# Editing a minibinder against a viral KOW domain protein

The starting design was a helical minibinder of 90 residues, set against a KOW domain-containing protein from a viral metagenome.

Target sequence: MRPKKGDLVELVSRGRGHSKEGKVLVVAETGVHFIIETRYKDYIKRQFVGLSGIKRIISKVDSEVE

Starting design: MSVEEFFSDPVFQELLREYPEHRKQARELRREIRRLKNKRVRRRIVRLARRGLRKYRELRDKSEERALDIFYNYLGRVSDILDEAALAEQ

Predicted starting complex, target first:
Amino acid sequence: MRPKKGDLVELVSRGRGHSKEGKVLVVAETGVHFIIETRYKDYIKRQFVGLSGIKRIISKVDSEVE
Amino acid sequence: MSVEEFFSDPVFQELLREYPEHRKQARELRREIRRLKNKRVRRRIVRLARRGLRKYRELRDKSEERALDIFYNYLGRVSDILDEAALAEQ
């Protein structure tokens, strides 16, 4: 799994089983550490996320890849 | 142990120097932690962040990719606790 800038991702839940969704804002060249933008109440929040904290890619910025 | 000690750590500063966009996010995280009124939660957050940095130091010589992944997920847990604490302070 290789998340790219602009992808919509689901994050691994750490709490009450609520899953969070976020948009990948920054991808390090390593491909394993990111800054993800999530919606939080009335604000947009940004957070650090490692690759193992991303559950799946919900929607790729490039639609329809073979 | 203080917020400033974590964010001034030489290993963390070196990491941020390699990834400038992440530096902006680190400044935002520091500001959010400093705004938190609950001292007990703030200490818990800083302790968790330091644990992540310790893991990074421990692992980076063996696998920097694994160390980065793990460290960033500790910082993600810090953000989760911050979100909970901010809600409780409303």

The binder's third helix lay across target strand residues including Val26, His33, Ile35 and Phe48. Its fifth helix also met His33 and Phe48, and hydrogen-bonded to the target's Gly50, Leu51 and Ser52. Nothing was measured in a laboratory: all structures and outcomes were computed. Each trial was made from the running best and compared with it.

## Trial 1: p.Asp69Trp

Binder Asp69 hydrogen-bonded to the backbone of target Leu51 and Ser52 and to the Ser52 side chain. The model suggested that tryptophan here greatly hindered recognition of the target. No reliable bound structure emerged. Aspartate is well suited to capping the exposed backbone amides at the start of a helical turn, a role that a bulky indole probably could not fill.

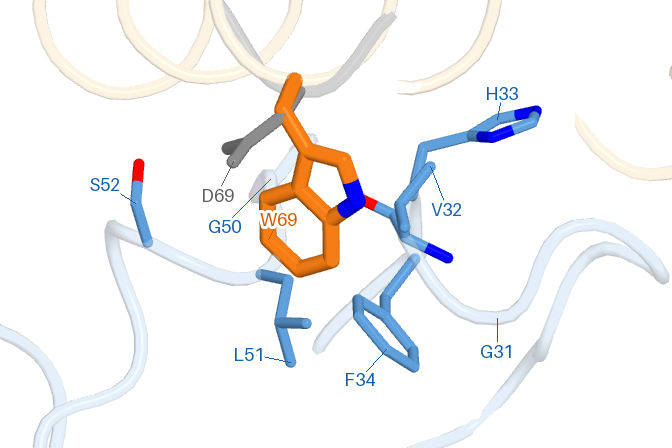
The p.Asp69Trp variant laid onto the earlier pose near target Gly50, Leu51 and Ser52, with the old side chain gray, the new one orange and target residues blue. The close-ups each come from a single predicted structure, whose polar contacts are dashed; only those that persist from model to model count as bonds in the text.

## Trial 2: p.Leu68Ile + p.Asp80Asn + p.Leu87Glu

Binder Leu68 rested against target His33, Asp80 grazed target Arg14, Lys20 and Gln47, and Leu87 had no consistent partner. The edits appeared to leave the binder far worse at binding in the model. Ile68 still met His33, Asn80 hydrogen-bonded to Lys20, and Glu87 reached target Tyr40 and formed a salt bridge with target Lys41. These contacts did not explain the loss, although removing a negative charge near Arg14 and Lys20 may have contributed.

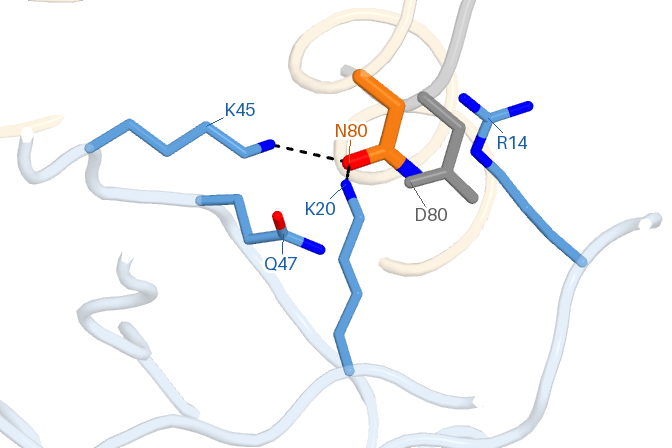
The p.Asp80Asn edit beside target Arg14, Lys20 and Gln47.

## Trial 3: p.Glu21Asp + p.Glu32Gln + p.Leu87Ile

Binder Glu21 leaned on target Val26, while Glu32 and Leu87 made no lasting contact. The predicted verdict was a loss. The shorter Asp21 only brushed Val26, and the other new residues found no partner. Reduced reach at position 21 was a plausible but untested cause.

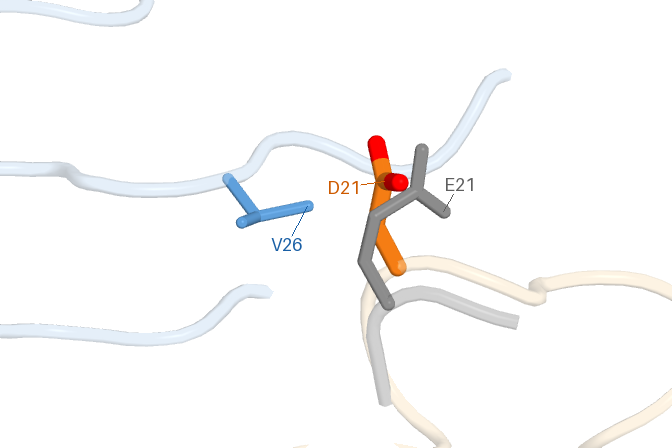
The p.Glu21Asp edit beside target Val26.

## Trial 4: p.Leu68Met

Binder Leu68 sat against target His33. With methionine in its place, binding was expected to go down. Met68 kept that contact, but binder His22 lost target His33 and binder Leu29 lost target Phe48. Leucine's particular shape may have helped seat the neighboring helix.

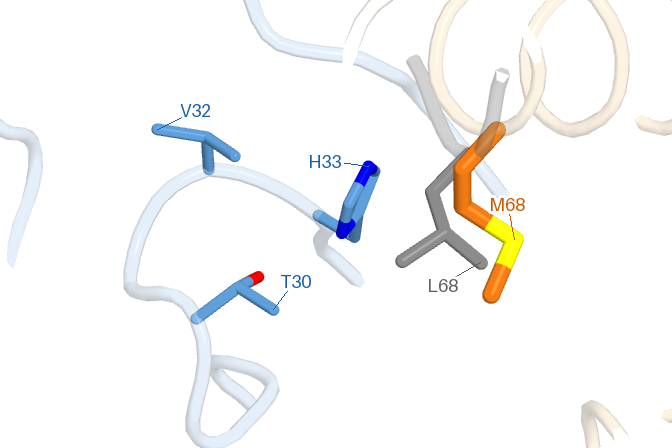
The p.Leu68Met edit beside target Thr30, Val32 and His33.

## Trial 5: p.Asp83Phe

Binder Asp83 lay at the fringe of target Lys20 and Lys45. The model suggested that phenylalanine severely hindered recognition. The variant could not be placed with confidence. A hydrophobic ring near these lysines probably sacrificed a useful charge attraction.

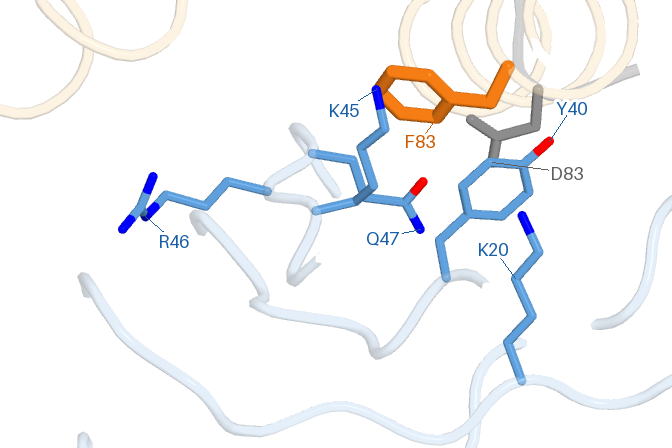
The p.Asp83Phe variant laid onto the earlier pose near target Lys20, Tyr40 and Lys45.

## Trial 6: p.Ser79Gln + p.Leu87Phe

Binder Ser79 scarcely reached target Gln47, and Leu87 had no steady partner. In the model, the pair left the binder better at binding, and it became the running best. Gln79 lay against Gln47 and hydrogen-bonded to the backbone of target Arg46 and Phe48, while Phe87 met target Lys41. Binder Asp80 and the backbone of binder Gly76 also gained hydrogen bonds to Gln47. Glutamine's length and amide plausibly suited the strand's exposed backbone, but neither edit was tried alone.

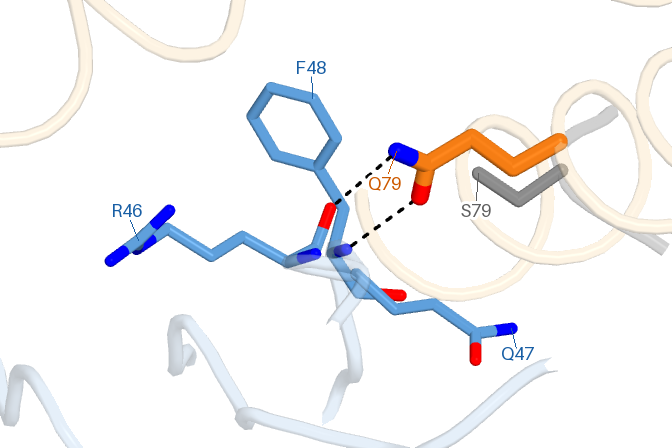
The p.Ser79Gln edit beside target Arg46, Gln47 and Phe48.

## Trial 7: p.His22Phe + p.Leu29Phe

Binder His22 touched target Val26, His33 and Ile35, while Leu29 skimmed target Phe48. The computed verdict was a large loss. No dependable pose was found. The larger rings may have crowded the third helix against the target, though either edit could have been responsible.

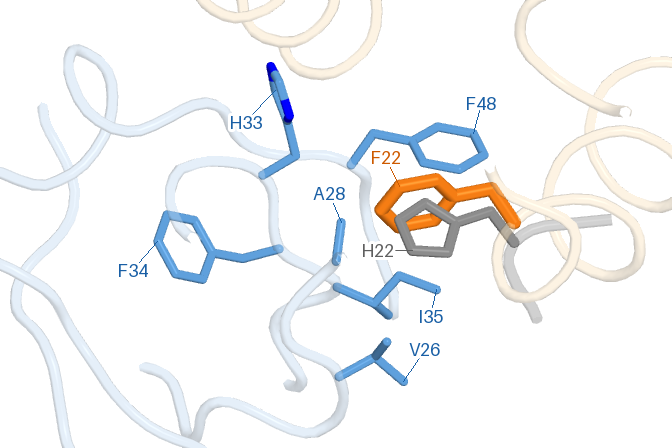
The p.His22Phe edit near target Val26, His33 and Ile35.

## Trial 8: p.Leu75Phe

Binder Leu75 pressed against target Phe48. With phenylalanine there, binding was predicted to fall sharply. Phe75 still met Phe48, but binder Tyr72 lost target Phe34 and Val49, and binder Gly76 lost its bond to target Gln47. The rigid ring probably fitted poorly and shifted its neighbors.

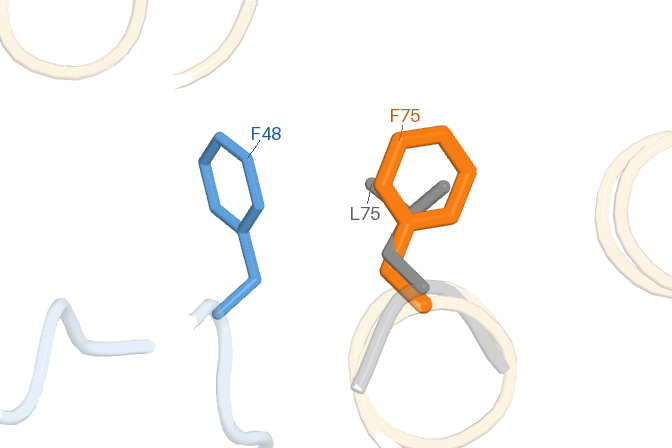
The p.Leu75Phe edit beside target Phe48.

## Trial 9: p.Asn73Tyr

Binder Asn73 hydrogen-bonded to target Ser52 and the backbone of target Gly50. The model suggested that tyrosine strongly hindered recognition. It yielded no trustworthy complex, probably because tyrosine could not reproduce the close-range bonds of a compact amide.

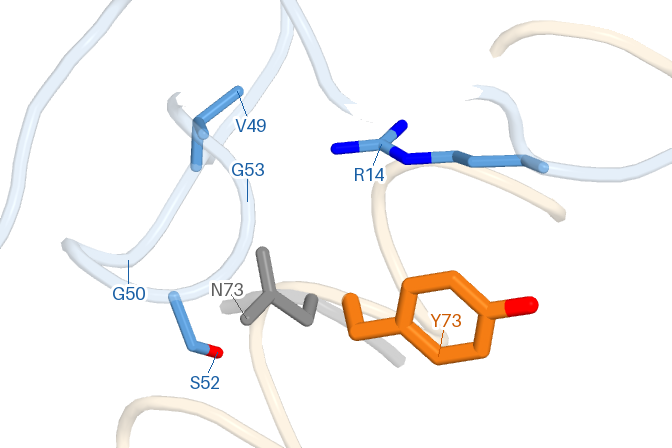
The p.Asn73Tyr edit near target Gly50 and Ser52.

## Trial 10: p.Gln25Asn + p.Asp69Thr

Binder Gln25 touched target Ile35 and Phe48 and bonded to the backbone of target Arg46, while Asp69 capped the target's Leu51–Ser52 turn. In the model, the pair left the binder much worse at binding. No convincing pose remained. Asparagine shortened the reach at one site and threonine removed the carboxylate at the other, and either could have mattered.

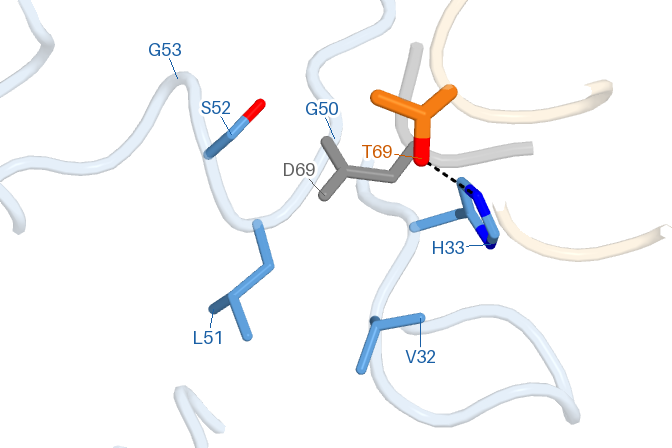
The p.Asp69Thr edit near target Gly50, Leu51 and Ser52.

## Trial 11: p.Leu75Met + p.Arg77Glu + p.Glu84Asp

Binder Leu75 met target Phe48, Arg77 lay against the like-charged target Arg14, and Glu84 grazed target Arg16 and Tyr40. The predicted verdict was a gain, and this design became the running best. Met75 and Glu77 kept the same partners, while Asp84 formed a salt bridge with Arg16. Binder His22 gained contact with Phe48 and a hydrogen bond to target His33, although binder Tyr19 and Tyr72 each lost some contact. Flexible methionine may have fitted where phenylalanine had not, and the salt bridge may have helped, but credit could not yet be divided.

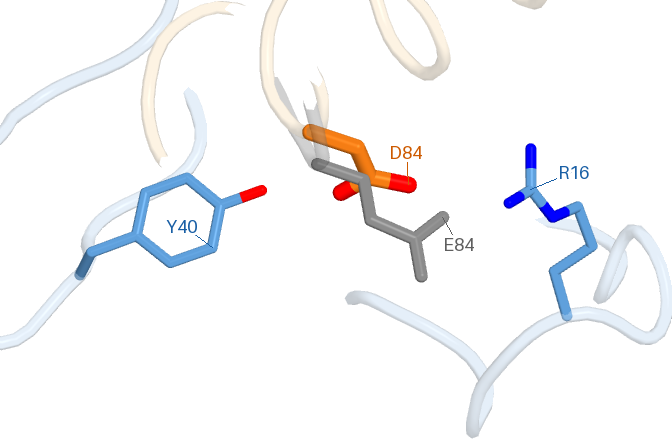
The p.Glu84Asp edit beside target Arg16 and Tyr40.

## Trial 12: p.Asp69Tyr

Binder Asp69 still bonded to target Leu51 and Ser52. With tyrosine substituted, binding was expected to drop steeply. The model could not settle on a pose. As with tryptophan and threonine, the likely problem was loss of the small charged cap.

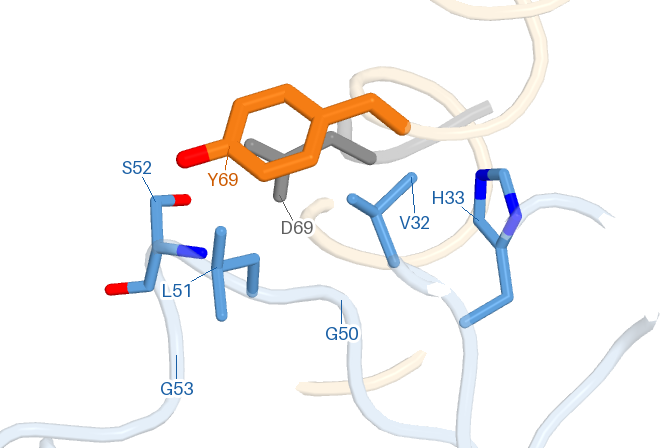
The p.Asp69Tyr edit near target Gly50, Leu51 and Ser52.

## Trial 13: p.Glu32Lys + p.Tyr72Asp + p.Glu77Asp

Binder Glu32 had no regular partner, Tyr72 lay against target His33 and Phe48, and Glu77 touched target Arg14. The model suggested that these edits greatly hindered recognition. Lys32 remained unengaged, Asp72 kept both partners and hydrogen-bonded to His33, and Asp77 formed a salt bridge with Arg14. However, binder Tyr19 lost His33, and binder His22 lost its bond to His33 and its contact with target Ile35. The new polar bonds probably could not make up for the missing aromatic surface, though that edit was not isolated.

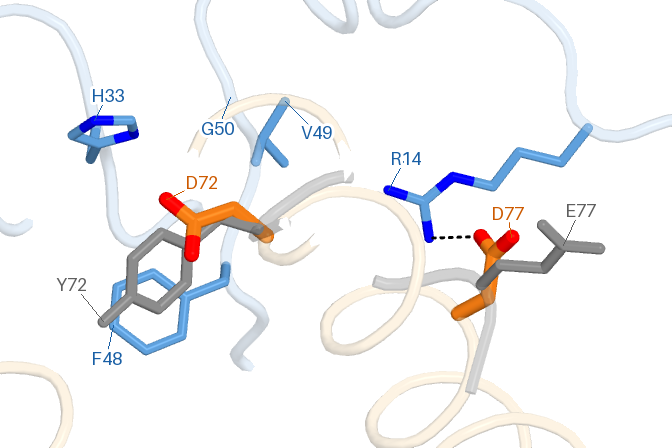
The p.Tyr72Asp + p.Glu77Asp edits beside target Arg14, His33 and Phe48.

## Trial 14: p.Leu68Phe

Binder Leu68 remained against target His33. In the model, phenylalanine left the binder far worse at binding. Phe68 touched both His33 and target Thr30, while binder Tyr19 and Tyr72 regained target Ala28 and Val49, respectively. The added contacts did not explain the result, but a preference for leucine's shape would also fit the methionine trial.

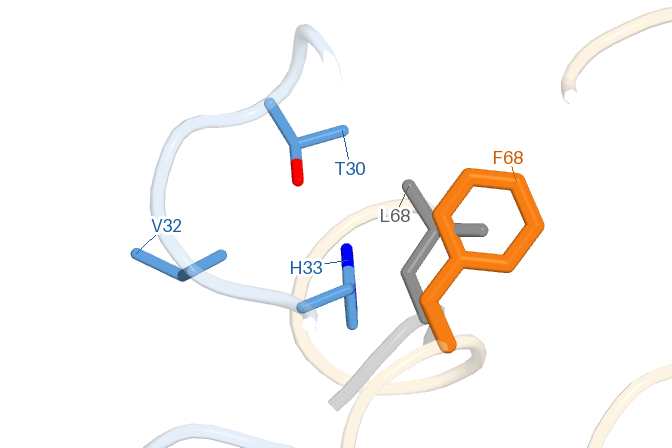
The p.Leu68Phe edit beside target Thr30, Val32 and His33.

## Trial 15: p.His22Asn + p.Leu68Ala + p.Asn73Ser

Binder His22 touched target Ile35 and Phe48 and bonded to target His33, which Leu68 also met. Binder Asn73 bonded to target Gly50 and Ser52. The computed verdict was a heavy loss. No reliable arrangement was found, perhaps because shrinking all these side chains weakened both helices' hold at once.

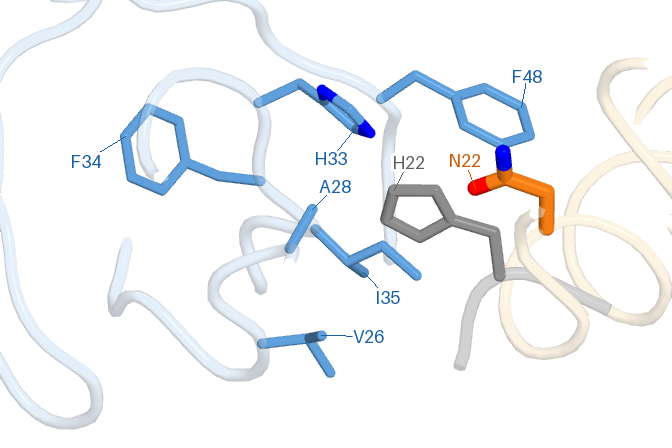
The p.His22Asn edit near target His33, Ile35 and Phe48.

## Trial 16: p.Glu77Arg

Binder Glu77 rested against target Arg14. With the original arginine restored, binding was predicted to stay about flat, and the running best kept glutamate. Arg77 also touched Arg14. Charge here apparently mattered little, so the gain in trial 11 more likely came from Met75, Asp84 or both.

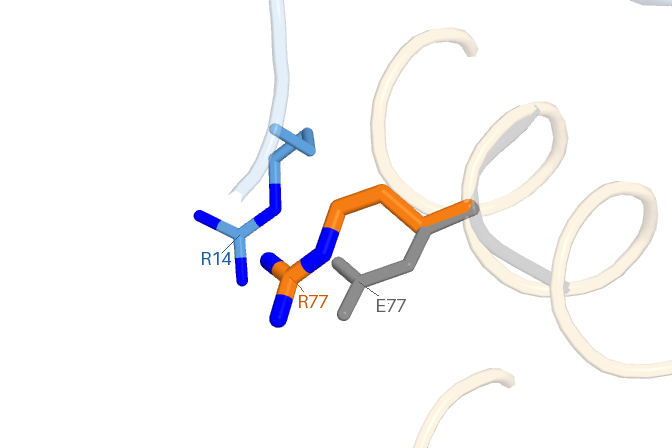
The p.Glu77Arg edit beside target Arg14.

## Trial 17: p.His22Asn + p.Glu65Met + p.Asp83Gln

Binder His22 engaged target His33, Ile35 and Phe48, Glu65 touched target Val32, and Asp83 now formed a salt bridge with target Lys45. The model suggested that the edits hindered recognition. Asn22 only grazed His33 and Phe48, Met65 kept Val32, and Gln83 traded the salt bridge for a bond to the backbone of target Arg46. Binder Asp84 took up the pairing with Lys45, but binder Tyr19, Glu21 and Gln25 each lost an interaction. Loosening around the third helix was a possible cause.

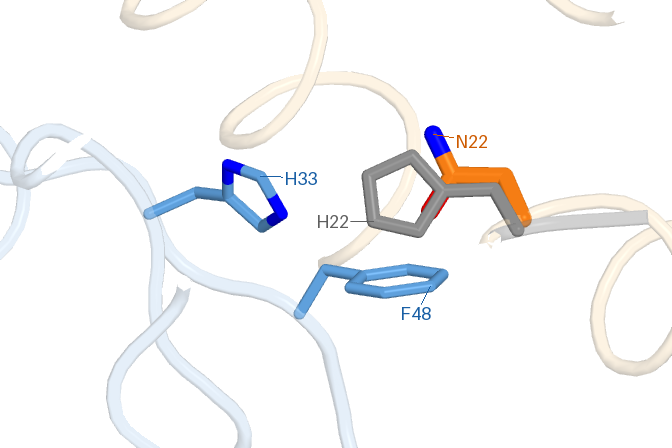
The p.His22Asn edit beside target His33 and Phe48, with the old binder laid onto the new pose.

## Trial 18: p.Glu21Asp + p.Asn73Asp

Binder Glu21 touched target Val26, and Asn73 bonded to target Gly50 and Ser52. The pair appeared to leave the modelled binder much worse at binding. No credible pose was obtained. Since an earlier design with Asp21 had kept its pose, suspicion fell on Asp73, which resembles asparagine in shape but lacks its side-chain hydrogen-bond donor.

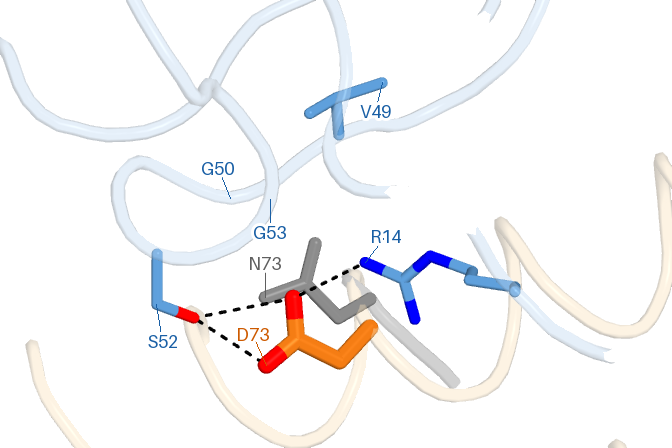
The p.Asn73Asp edit near target Gly50 and Ser52.

## Trial 19: p.Gln25Leu

Binder Gln25 lay among target Ile35, Arg46 and Phe48 and bonded to the Arg46 backbone. The predicted verdict on leucine was a gain, and the edit was kept. Leu25 gave up the hydrogen bond but retained those neighbors and added target Gln47. Binder Tyr19 regained target Ala28, while binder His22 lost its bond to target His33. The greasy surface of Ile35 and Phe48 probably suited a hydrocarbon side chain better than an amide.

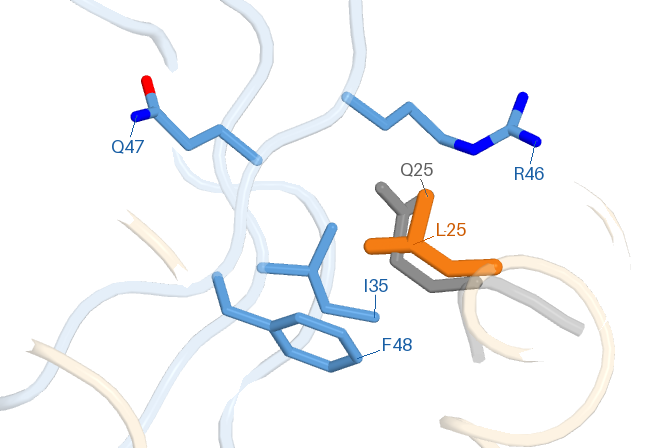
The p.Gln25Leu edit beside target Ile35, Arg46, Gln47 and Phe48.

## The final design

The overall best carried p.Gln25Leu + p.Leu75Met + p.Arg77Glu + p.Ser79Gln + p.Glu84Asp + p.Leu87Phe. It was predicted to bind far better than the start, with a confidently modelled interface.

Final design: MSVEEFFSDPVFQELLREYPEHRKLARELRREIRRLKNKRVRRRIVRLARRGLRKYRELRDKSEERALDIFYNYMGEVQDILDDAAFAEQ

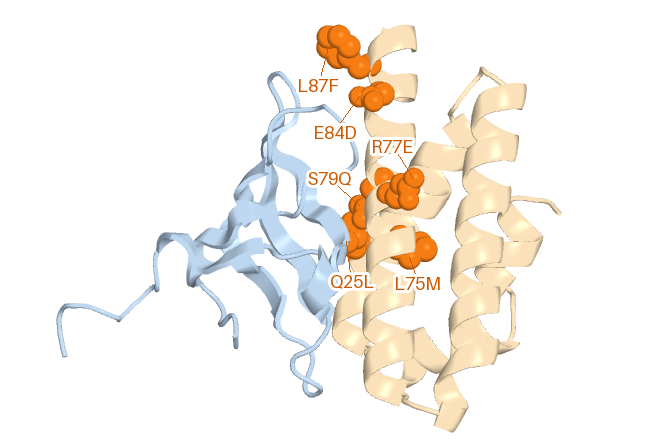
The final complex, with the target pale blue, the binder pale orange and side chains that differ from the start as orange spheres.

## What this target wants from a binder

The predictions favored close hydrophobic and aromatic packing over target His33, Ile35 and Phe48, supplied by binder His22, Leu25, Leu68, Tyr72 and Met75. Leucine was preferred at positions 25 and 68, and an aliphatic chain over a ring at 75. Support for His22 and Tyr72 came only from combined edits.

At the target's Gly50–Ser52 segment, the predictions favored binder Asp69 as a charged cap and Asn73 as a compact amide. Every variant that replaced either lost its pose. Binder Gln79 offered a longer amide for the backbone of target Arg46 and Phe48, although it arrived together with Phe87, which finally lay against target Tyr40 and Lys41.

Acidic residues appeared to suit the basic rim, where binder Asp80 paired with target Arg14 and Lys20, and binder Asp83 with target Lys45. Binder position 77 tolerated either charge. The predictions argued against phenylalanine at binder positions 68, 75 and 83, against shrinking the central side chains, and against assuming that an added contact meant a better design.